# Minibinder substitutions against a DUF4911 domain-containing protein

The target is a DUF4911 domain-containing protein from Thermodesulfobacteriota.

Target sequence: MTNLPSDQNRCCRALYLRIAPARIGLLKFLLEGYDNLAVLSTDEARSGCVRLLVPRSRYQELMRFLTAIAGKLHA

Starting binder: DRVVIALIVGKGKPEESKKAVLEAVEKEDESIDVVVIIDPSLSEEEKRRKLAAFRELAKENNGRIRVIPVN

A model of the two together, with the target as the first chain:
């Protein structure tokens, strides 16, 4: 029986998003309301840099989501 | 996998977004992918103009930046 790791580390992708710092809370709220599509962590809150961890199978869904709310994310 | 940064691009001037790209290139010391998420409320002409600005930036950086449009 082999215990060679599957590509579990390839199940998710990290995306580093730069948005207005005032919009970080809104993005977090919207992601939580969208079935936690991606996990948000703050990389550099003052510069508006956040890290989004998203399953690879939902990556394009995340892109469509971010596009749909883009007007709310830029100030 | 390459480092991916995403930018939300709206009607505003692109200078802050360009600064973010350049900071990321400097930070990573290597090539990066830049996903450009353009506000869909912009006209098609505005979207093309915004995207072209980032592609010009990529040309100026000797291939260290790969621009990936969304939409």
């Amino acid at each position: 029986m082999t215990n060679l790791p599957s590509d579990q580390n390839r199940c998710c992708r990290a995306l580093y998003l730069r948005i207005a710092p005032a919009r970080i809370g809104l993005l977090k709220f919207l992601l939580e309301g969208y079935d936690n599509l991606a996990v948000l962590s703050t990389d550099e809150a003052r510069s508006g840099c956040v890290r989004l961890l998203v399953p690879r199978s939902r990556y394009q869904e995340l892109m469509r989501f971010l596009t749909a709310i883009a007007g709310k994310l830029h100030a | 996998d390459r480092v991916v940064i995403a930018l939300i691009v709206g009607k505003g001037k692109p200078e802050e977004s360009k600064k973010a790209v350049l900071e990321a290139v400097e930070k990573e010391d290597e090539s990066i992918d830049v996903v450009v998420i353009i506000d869909p409320s912009l006209s098609e002409e505005e979207k093309r103009r915004k995207l072209a600005a980032f592609r010009e930036l990529a040309k100026e950086n000797n291939g260290r930046i790969r621009v990936i449009p969304v939409n």

Nothing here has been tested at the bench: all structures and effects on binding are computed predictions.

## V9T/P40G

Binder V9, in the first strand, has no lasting contact with the target, while loop residue P40 rests against target T67. Predicted affinity is far lower with the two substitutions, and no reliable bound structure emerges. Glycine may loosen the loop, or threonine may unsettle the binder's own packing. The starting design remains the baseline.

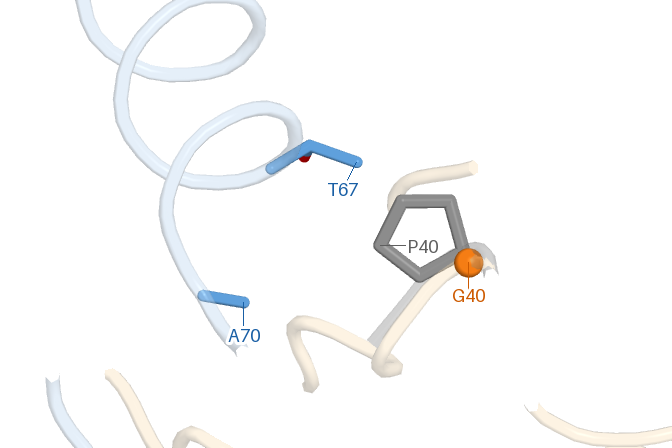
P40G beside target T67 and A70, with the old side chain in gray, the new in orange and target residues in blue. Here and below, any dashes link polar atoms that lie close in one sampled model; a bond that most other predictions lack is treated as absent in the text.

## V4T/I37M

Binder V4 lies against target L15 and shares a backbone hydrogen bond with Y16. In the binder's second strand, I37 covers target helix residues L66 and T67. This variant ranks lower than the baseline.

T4 keeps valine's contacts and adds a hydrogen bond to target R13. M37 trades target T67 for M63, and binder P40 and V70 lose their packing against that helix. The longer methionine may disturb its neighbors' fit, though either substitution could carry the cost.

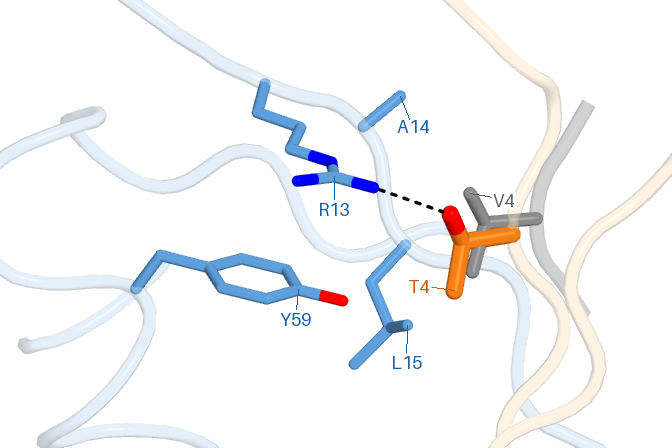
V4T with target R13, A14, L15 and Y59.

## V35I/D39R

V35, in the binder's second strand, only grazes target Y59 and M63, and loop residue D39 hydrogen-bonds to target H74. The result is a large predicted loss, with the binder's placement uncertain. Arginine is long and positive and cannot accept a hydrogen bond as aspartate does, so it may suit the histidine poorly.

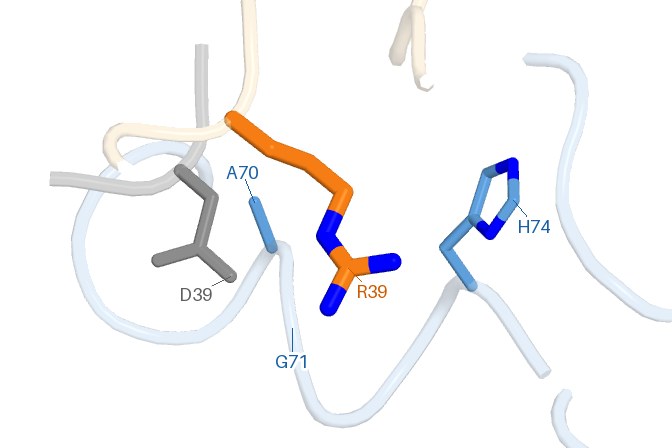
D39R near target A70, G71 and H74.

## D1S/I37S

Binder D1 forms salt bridges with target R13 and R56, while binder I37 sits on target L66 and T67. With serine at both positions, the variant is expected to be a much weaker binder. It has no dependable docked arrangement, plausibly because it gives up both charge pairing and hydrophobic bulk.

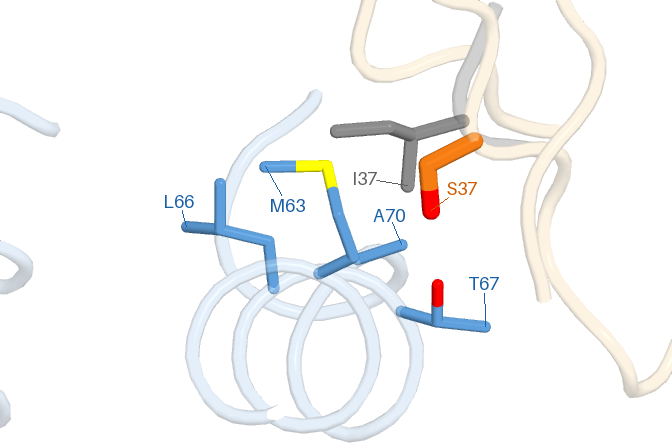
I37S laid onto the earlier design's pose, with target M63, L66, T67 and A70.

## I5W/P40S

I5, in the binder's first strand, brushes target Y16, and binder P40 leans on target T67. Predicted affinity is essentially unchanged, and neither substitution is kept.

W5 spreads across target Y16, L17 and C49, while S40 only skims target T67 and A68. Binder A6 loses its backbone bond to target R18, and binder I8 leaves target L17. The tryptophan's extra packing may simply offset these losses.

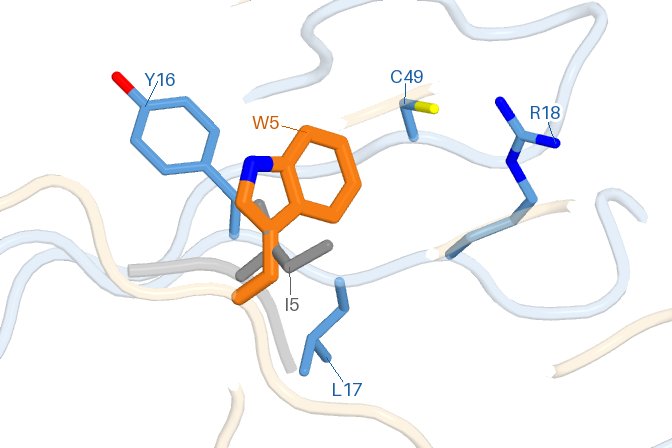
I5W with target Y16, L17, R18 and C49.

## V35P/N62P

Prolines replace binder V35, in slight contact with target Y59 and M63, and binder N62, a loop residue with no regular target partner. The variant ranks far higher and becomes the baseline.

Neither proline contacts the target more than its predecessor. Elsewhere, binder E16 and E28 gain salt bridges to target R18 and R46, respectively, and binder D39 adds packing against target H74, although binder A6 slips off target L15. Proline restricts the backbone, so one or both substitutions may favor a shape that presents these acidic side chains better.

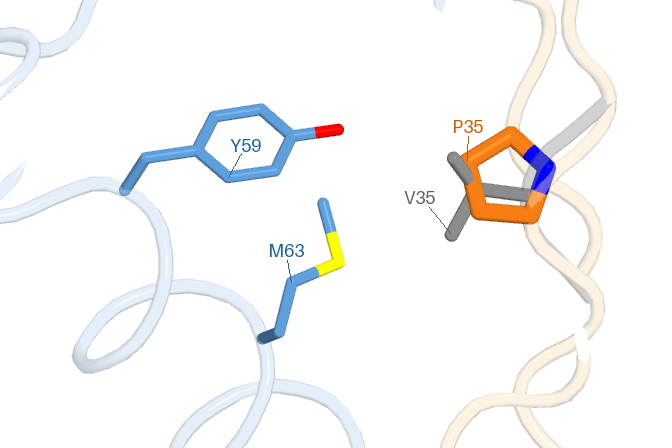
V35P beside target Y59 and M63.

## K27A/D39R

K27, in the binder's first helix, sits near the similarly charged target R46. Binder D39 now both hydrogen-bonds to and presses against target H74. The pair is predicted to diminish binding sharply.

A27 makes no lasting contact, and R39 lies on target A70 and G71 instead of H74. Binder A6 and P35 gain some packing, but A6 loses target L17 and R18, and binder E16 loses its salt bridge. Any relief of charge repulsion seems outweighed, perhaps by the loss of the histidine contact.

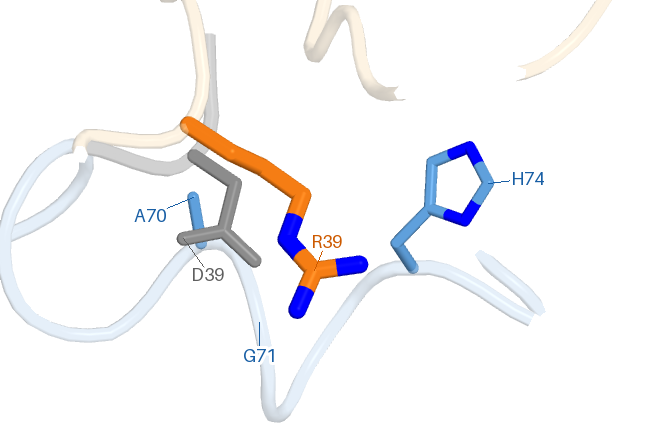
D39R with target A70, G71 and H74.

## E23D/D33P

In this baseline, binder helix residue E23 just reaches target S47, and second-strand residue D33 grazes target R13. Predicted affinity is much lower, and the binder cannot be placed with confidence. Such faint contacts do not explain the drop, though proline may disrupt the strand here in a way it does not at position 35.

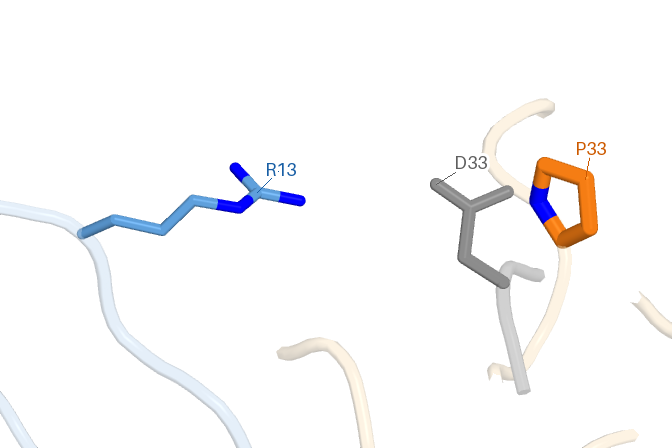
D33P laid onto the earlier design's pose, beside target R13.

## E16S/N71M

Binder E16 extends from the first helix to form a salt bridge with target R18, and the binder's last residue, N71, brushes target T67. The substitutions bring a predicted loss.

S16 has no steady partner, and M71 remains marginal. Binder E23 takes over the pairing with target R18, but binder A6 loses its backbone bond to that arginine, binder E28 its salt bridge and binder D39 its packing. The replacement bridge apparently cannot cover these wider losses.

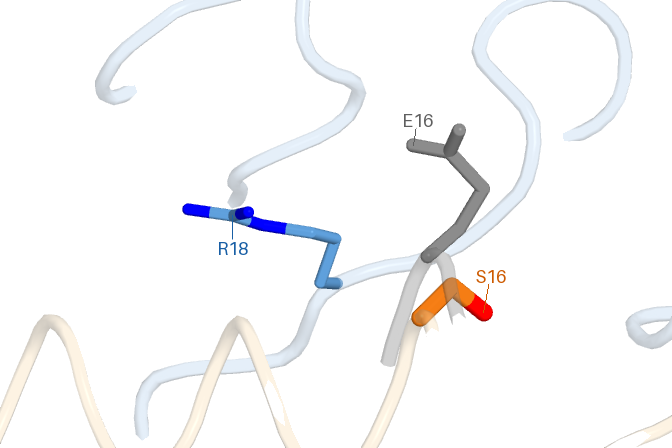
E16S near target R18.

## A6Q/E28Y

A6, in the binder's first strand, makes backbone hydrogen bonds with target Y16 and R18 and nestles against L17. Binder loop residue E28 pairs with target R46. This variant ranks far lower and yields no trustworthy complex. Glutamine may be too large to fit where the strands meet, and tyrosine removes a complementary charge.

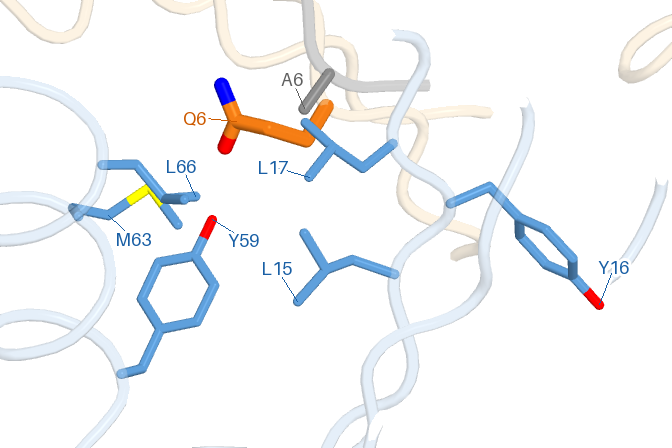
A6Q among target L15, Y16, L17, Y59, M63 and L66.

## E16Y/I37Q

These substitutions replace binder E16, the salt-bridge partner of target R18, and binder I37, which covers target L66 and T67. The variant is expected to be a far weaker binder. Its bound position is unresolved, but placing a polar amide against a largely hydrophobic helix face is a likely cost, alongside the missing charge.

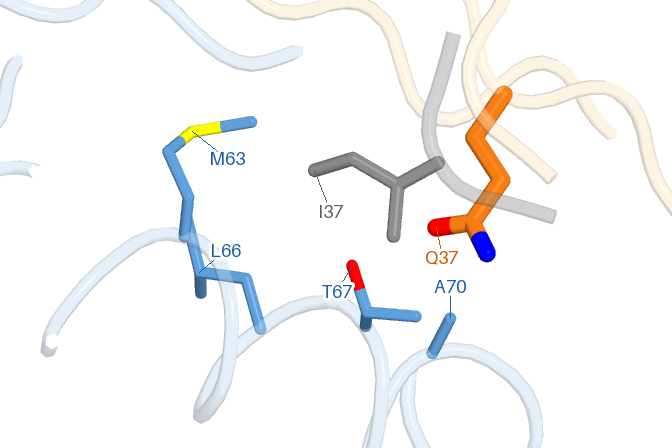
I37Q with target M63, L66, T67 and A70.

## A20V/I37T

Binder helix residue A20 sits against target R18, and binder I37 against target L66 and T67. A large predicted loss follows, with no convincing bound structure. Threonine keeps isoleucine's branching but is smaller and more polar, which may leave the target helix poorly covered. Valine could also crowd the arginine.

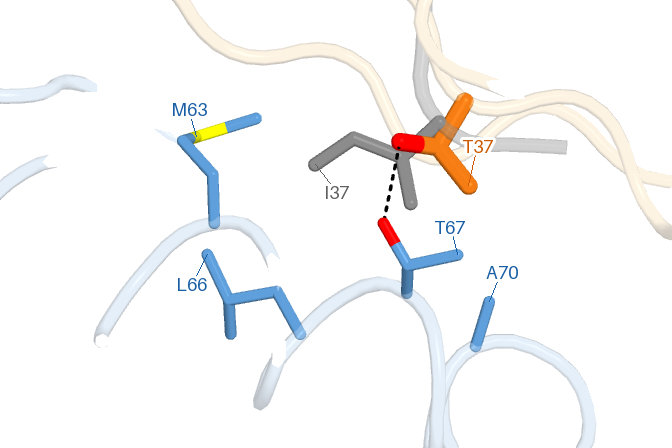
I37T beside target M63, L66, T67 and A70.

## P35A/I37L

Both positions lie in the binder's second strand, where P35 skims target Y59 and M63 and I37 meets target L66 and T67. The variant ranks about level with the baseline, which is retained.

A35 settles against target M63, and L37 holds target L66. Binder A6 regains target L15, while binder P40 and V70 lose their packing and E16 its salt bridge. Leucine seems an acceptable hydrophobic substitute here, and proline at position 35 does not appear essential.

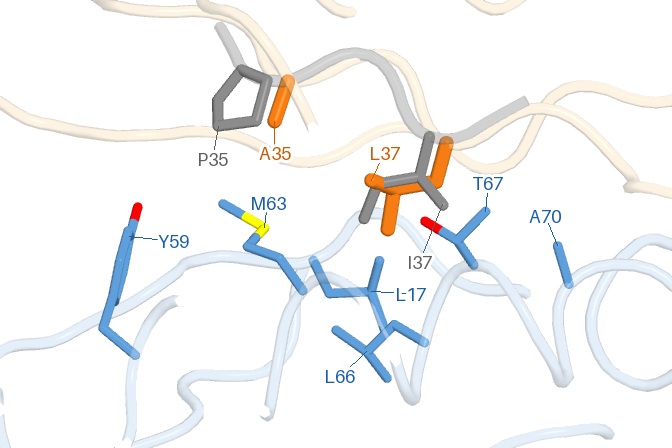
P35A/I37L with target L17, Y59, M63, L66, T67 and A70.

## P40N/N71R

Binder loop residues P40 and N71 both meet target T67, the proline closely and the asparagine only faintly. Predicted affinity is lower for this variant.

Both new side chains merely graze that threonine. Binder A6 shifts from target L17 to L15 and loses its bond to target R18, and binder E28 parts from target R46. A looser loop might shift the binder, although serine at position 40 is tolerated alongside I5W.

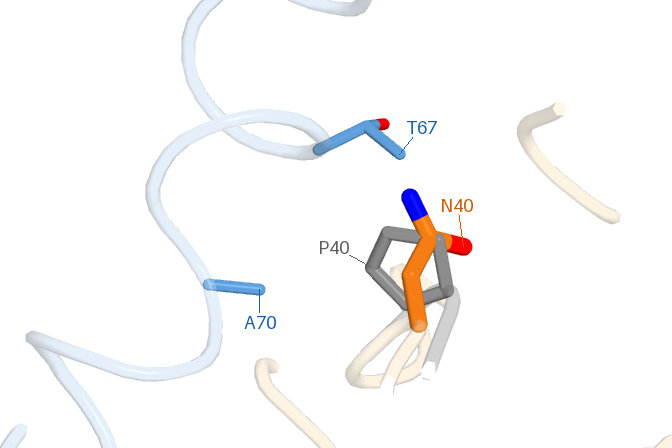
P40N near target T67 and A70.

## E16D/A24I

In the binder's first helix, E16 pairs with target R18 and A24 lightly touches target R46. Together the substitutions are predicted to diminish binding.

D16 has no stable contact, and I24 only brushes target R18, which pairs with binder E23 instead. Binder A6 exchanges target L17 for L15. Aspartate keeps the charge but probably lacks the reach, and the bulkier isoleucine may also contribute.

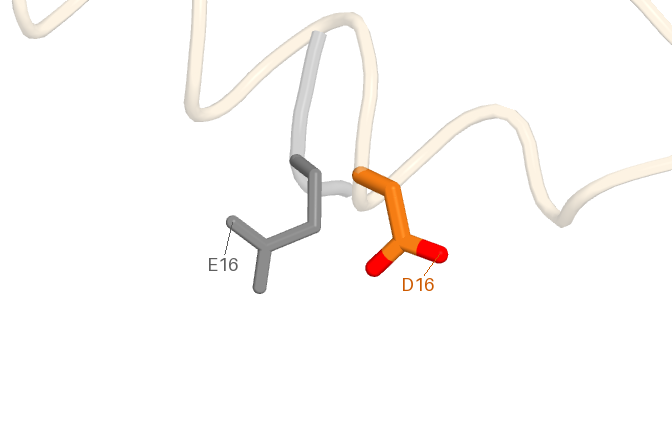
E16D, with the old binder laid onto the new pose and no target residue close enough to draw.

## A6Y/D39H

Binder A6 lies against target L17, between backbone bonds to target Y16 and R18, and binder D39 engages target H74. The variant ranks far below the baseline, with no reliable docking. As with glutamine, a large side chain at position 6 may pry the paired strands apart, while histidine may be a poor stand-in for the aspartate.

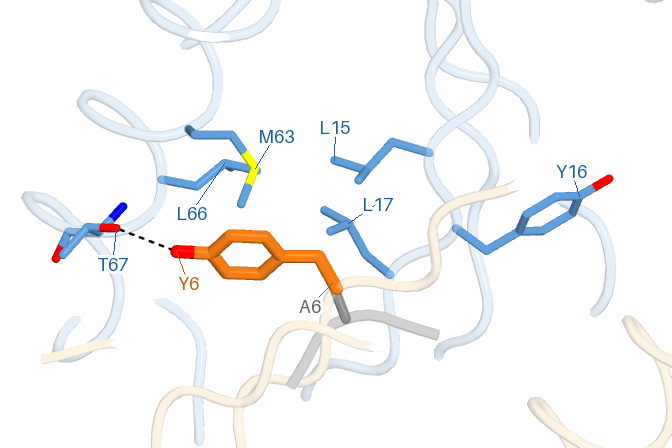
A6Y among target L15, Y16, L17, M63, L66 and T67.

## V4A/K11P

Binder V4, just before the first strand, touches target L15 and bonds to the backbone of target Y16. Binder loop residue K11 grazes target H74. The pair is predicted to boost binding, and both substitutions enter the baseline.

A4 keeps the backbone bond but gives up target L15, which binder A6 now contacts. P11 stays peripheral, and binder P35 closes onto target M63. A smaller residue at position 4 may let the binder seat more snugly, or the proline may steady its loop; the two effects cannot be separated.

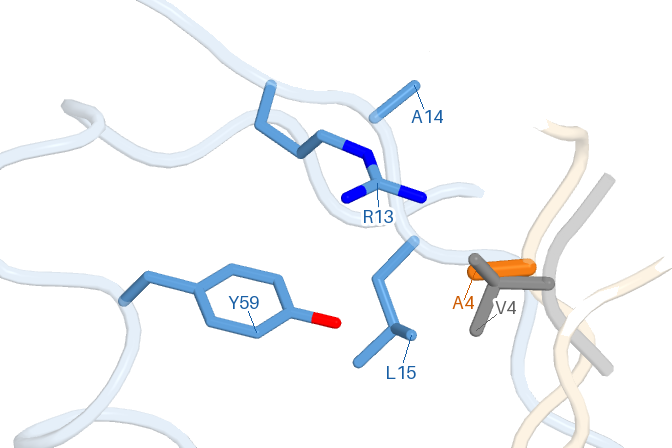
V4A beside target R13, A14, L15 and Y59.

## A4L/A20P

Binder A4 contributes a backbone bond to target Y16, and binder A20 rests on target R18. This variant is expected to be a weaker binder than the new baseline.

L4 keeps that bond and reaches target R13, L15 and Y59. P20 still meets target R18, and binder N71 gains packing against target T67. However, binder A6 loses target L17 and R18, and binder E28 loses target R46. Leucine may wedge the strand out of place, or proline may distort the binder's helix.

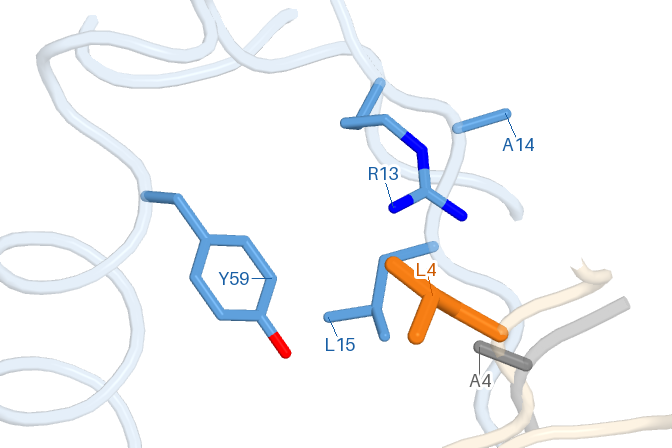
A4L with target R13, A14, L15 and Y59.

## E28S/I37N

Binder E28 forms a salt bridge with target R46, and binder I37 lies across target L66 and T67. Predicted affinity is far lower, so the baseline stands.

S28 has no steady partner. N37 keeps both helix contacts and adds a hydrogen bond to target T67, and binder I5, P11 and D33 also gain contacts. Yet binder A6 loses its bond to target R18, and binder I8 leaves target H74. The additions probably cannot repay a lost salt bridge and the burial of a polar amide.

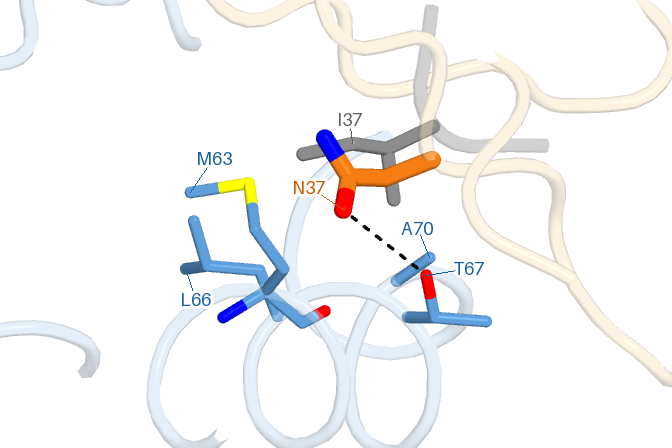
I37N with target M63, L66, T67 and A70.

## The final design: V4A/K11P/V35P/N62P

The best design overall ranks far higher than the start, and its interface is predicted with confidence.

Final sequence: DRVAIALIVGPGKPEESKKAVLEAVEKEDESIDVPVIIDPSLSEEEKRRKLAAFRELAKENPGRIRVIPVN

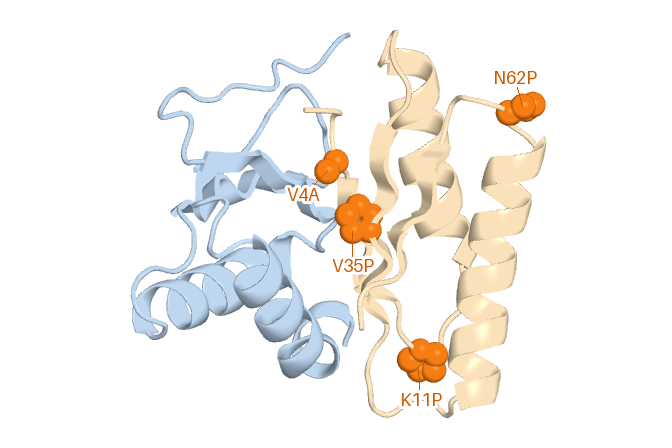
The final complex, with the target in pale blue, the binder in pale orange and side chains that differ from the start as orange spheres.

The predictions favor a binder strand that pairs with the backbone of target Y16 and R18, using small side chains at binder positions 4 and 6. Hydrophobic residues support it: binder I8 meets target L17, A70, L73 and H74, binder I37 covers target L66 and T67, and binder P35, V70 and P40 line target M63 and T67. Position 37 appears to need isoleucine or leucine.

Around this center, the favored design sets acidic residues against target arginines and histidine: binder D1 with target R13 and R56, binder E28 with target R46, and binder D39 with target H74. Glutamate is also preferred at binder position 16, though its salt bridge seems dispensable. Prolines at the interface's edge or away from it accompany both predicted gains.

Because the substitutions come in pairs, individual preferences remain inferences. The predictions argue against polar residues at binder position 37, bulk at position 6, removal of those acidic anchors, and proline at positions 20 or 33. They favor keeping the strand pairing, hydrophobic cover and charge pairs intact over adding contacts with larger side chains.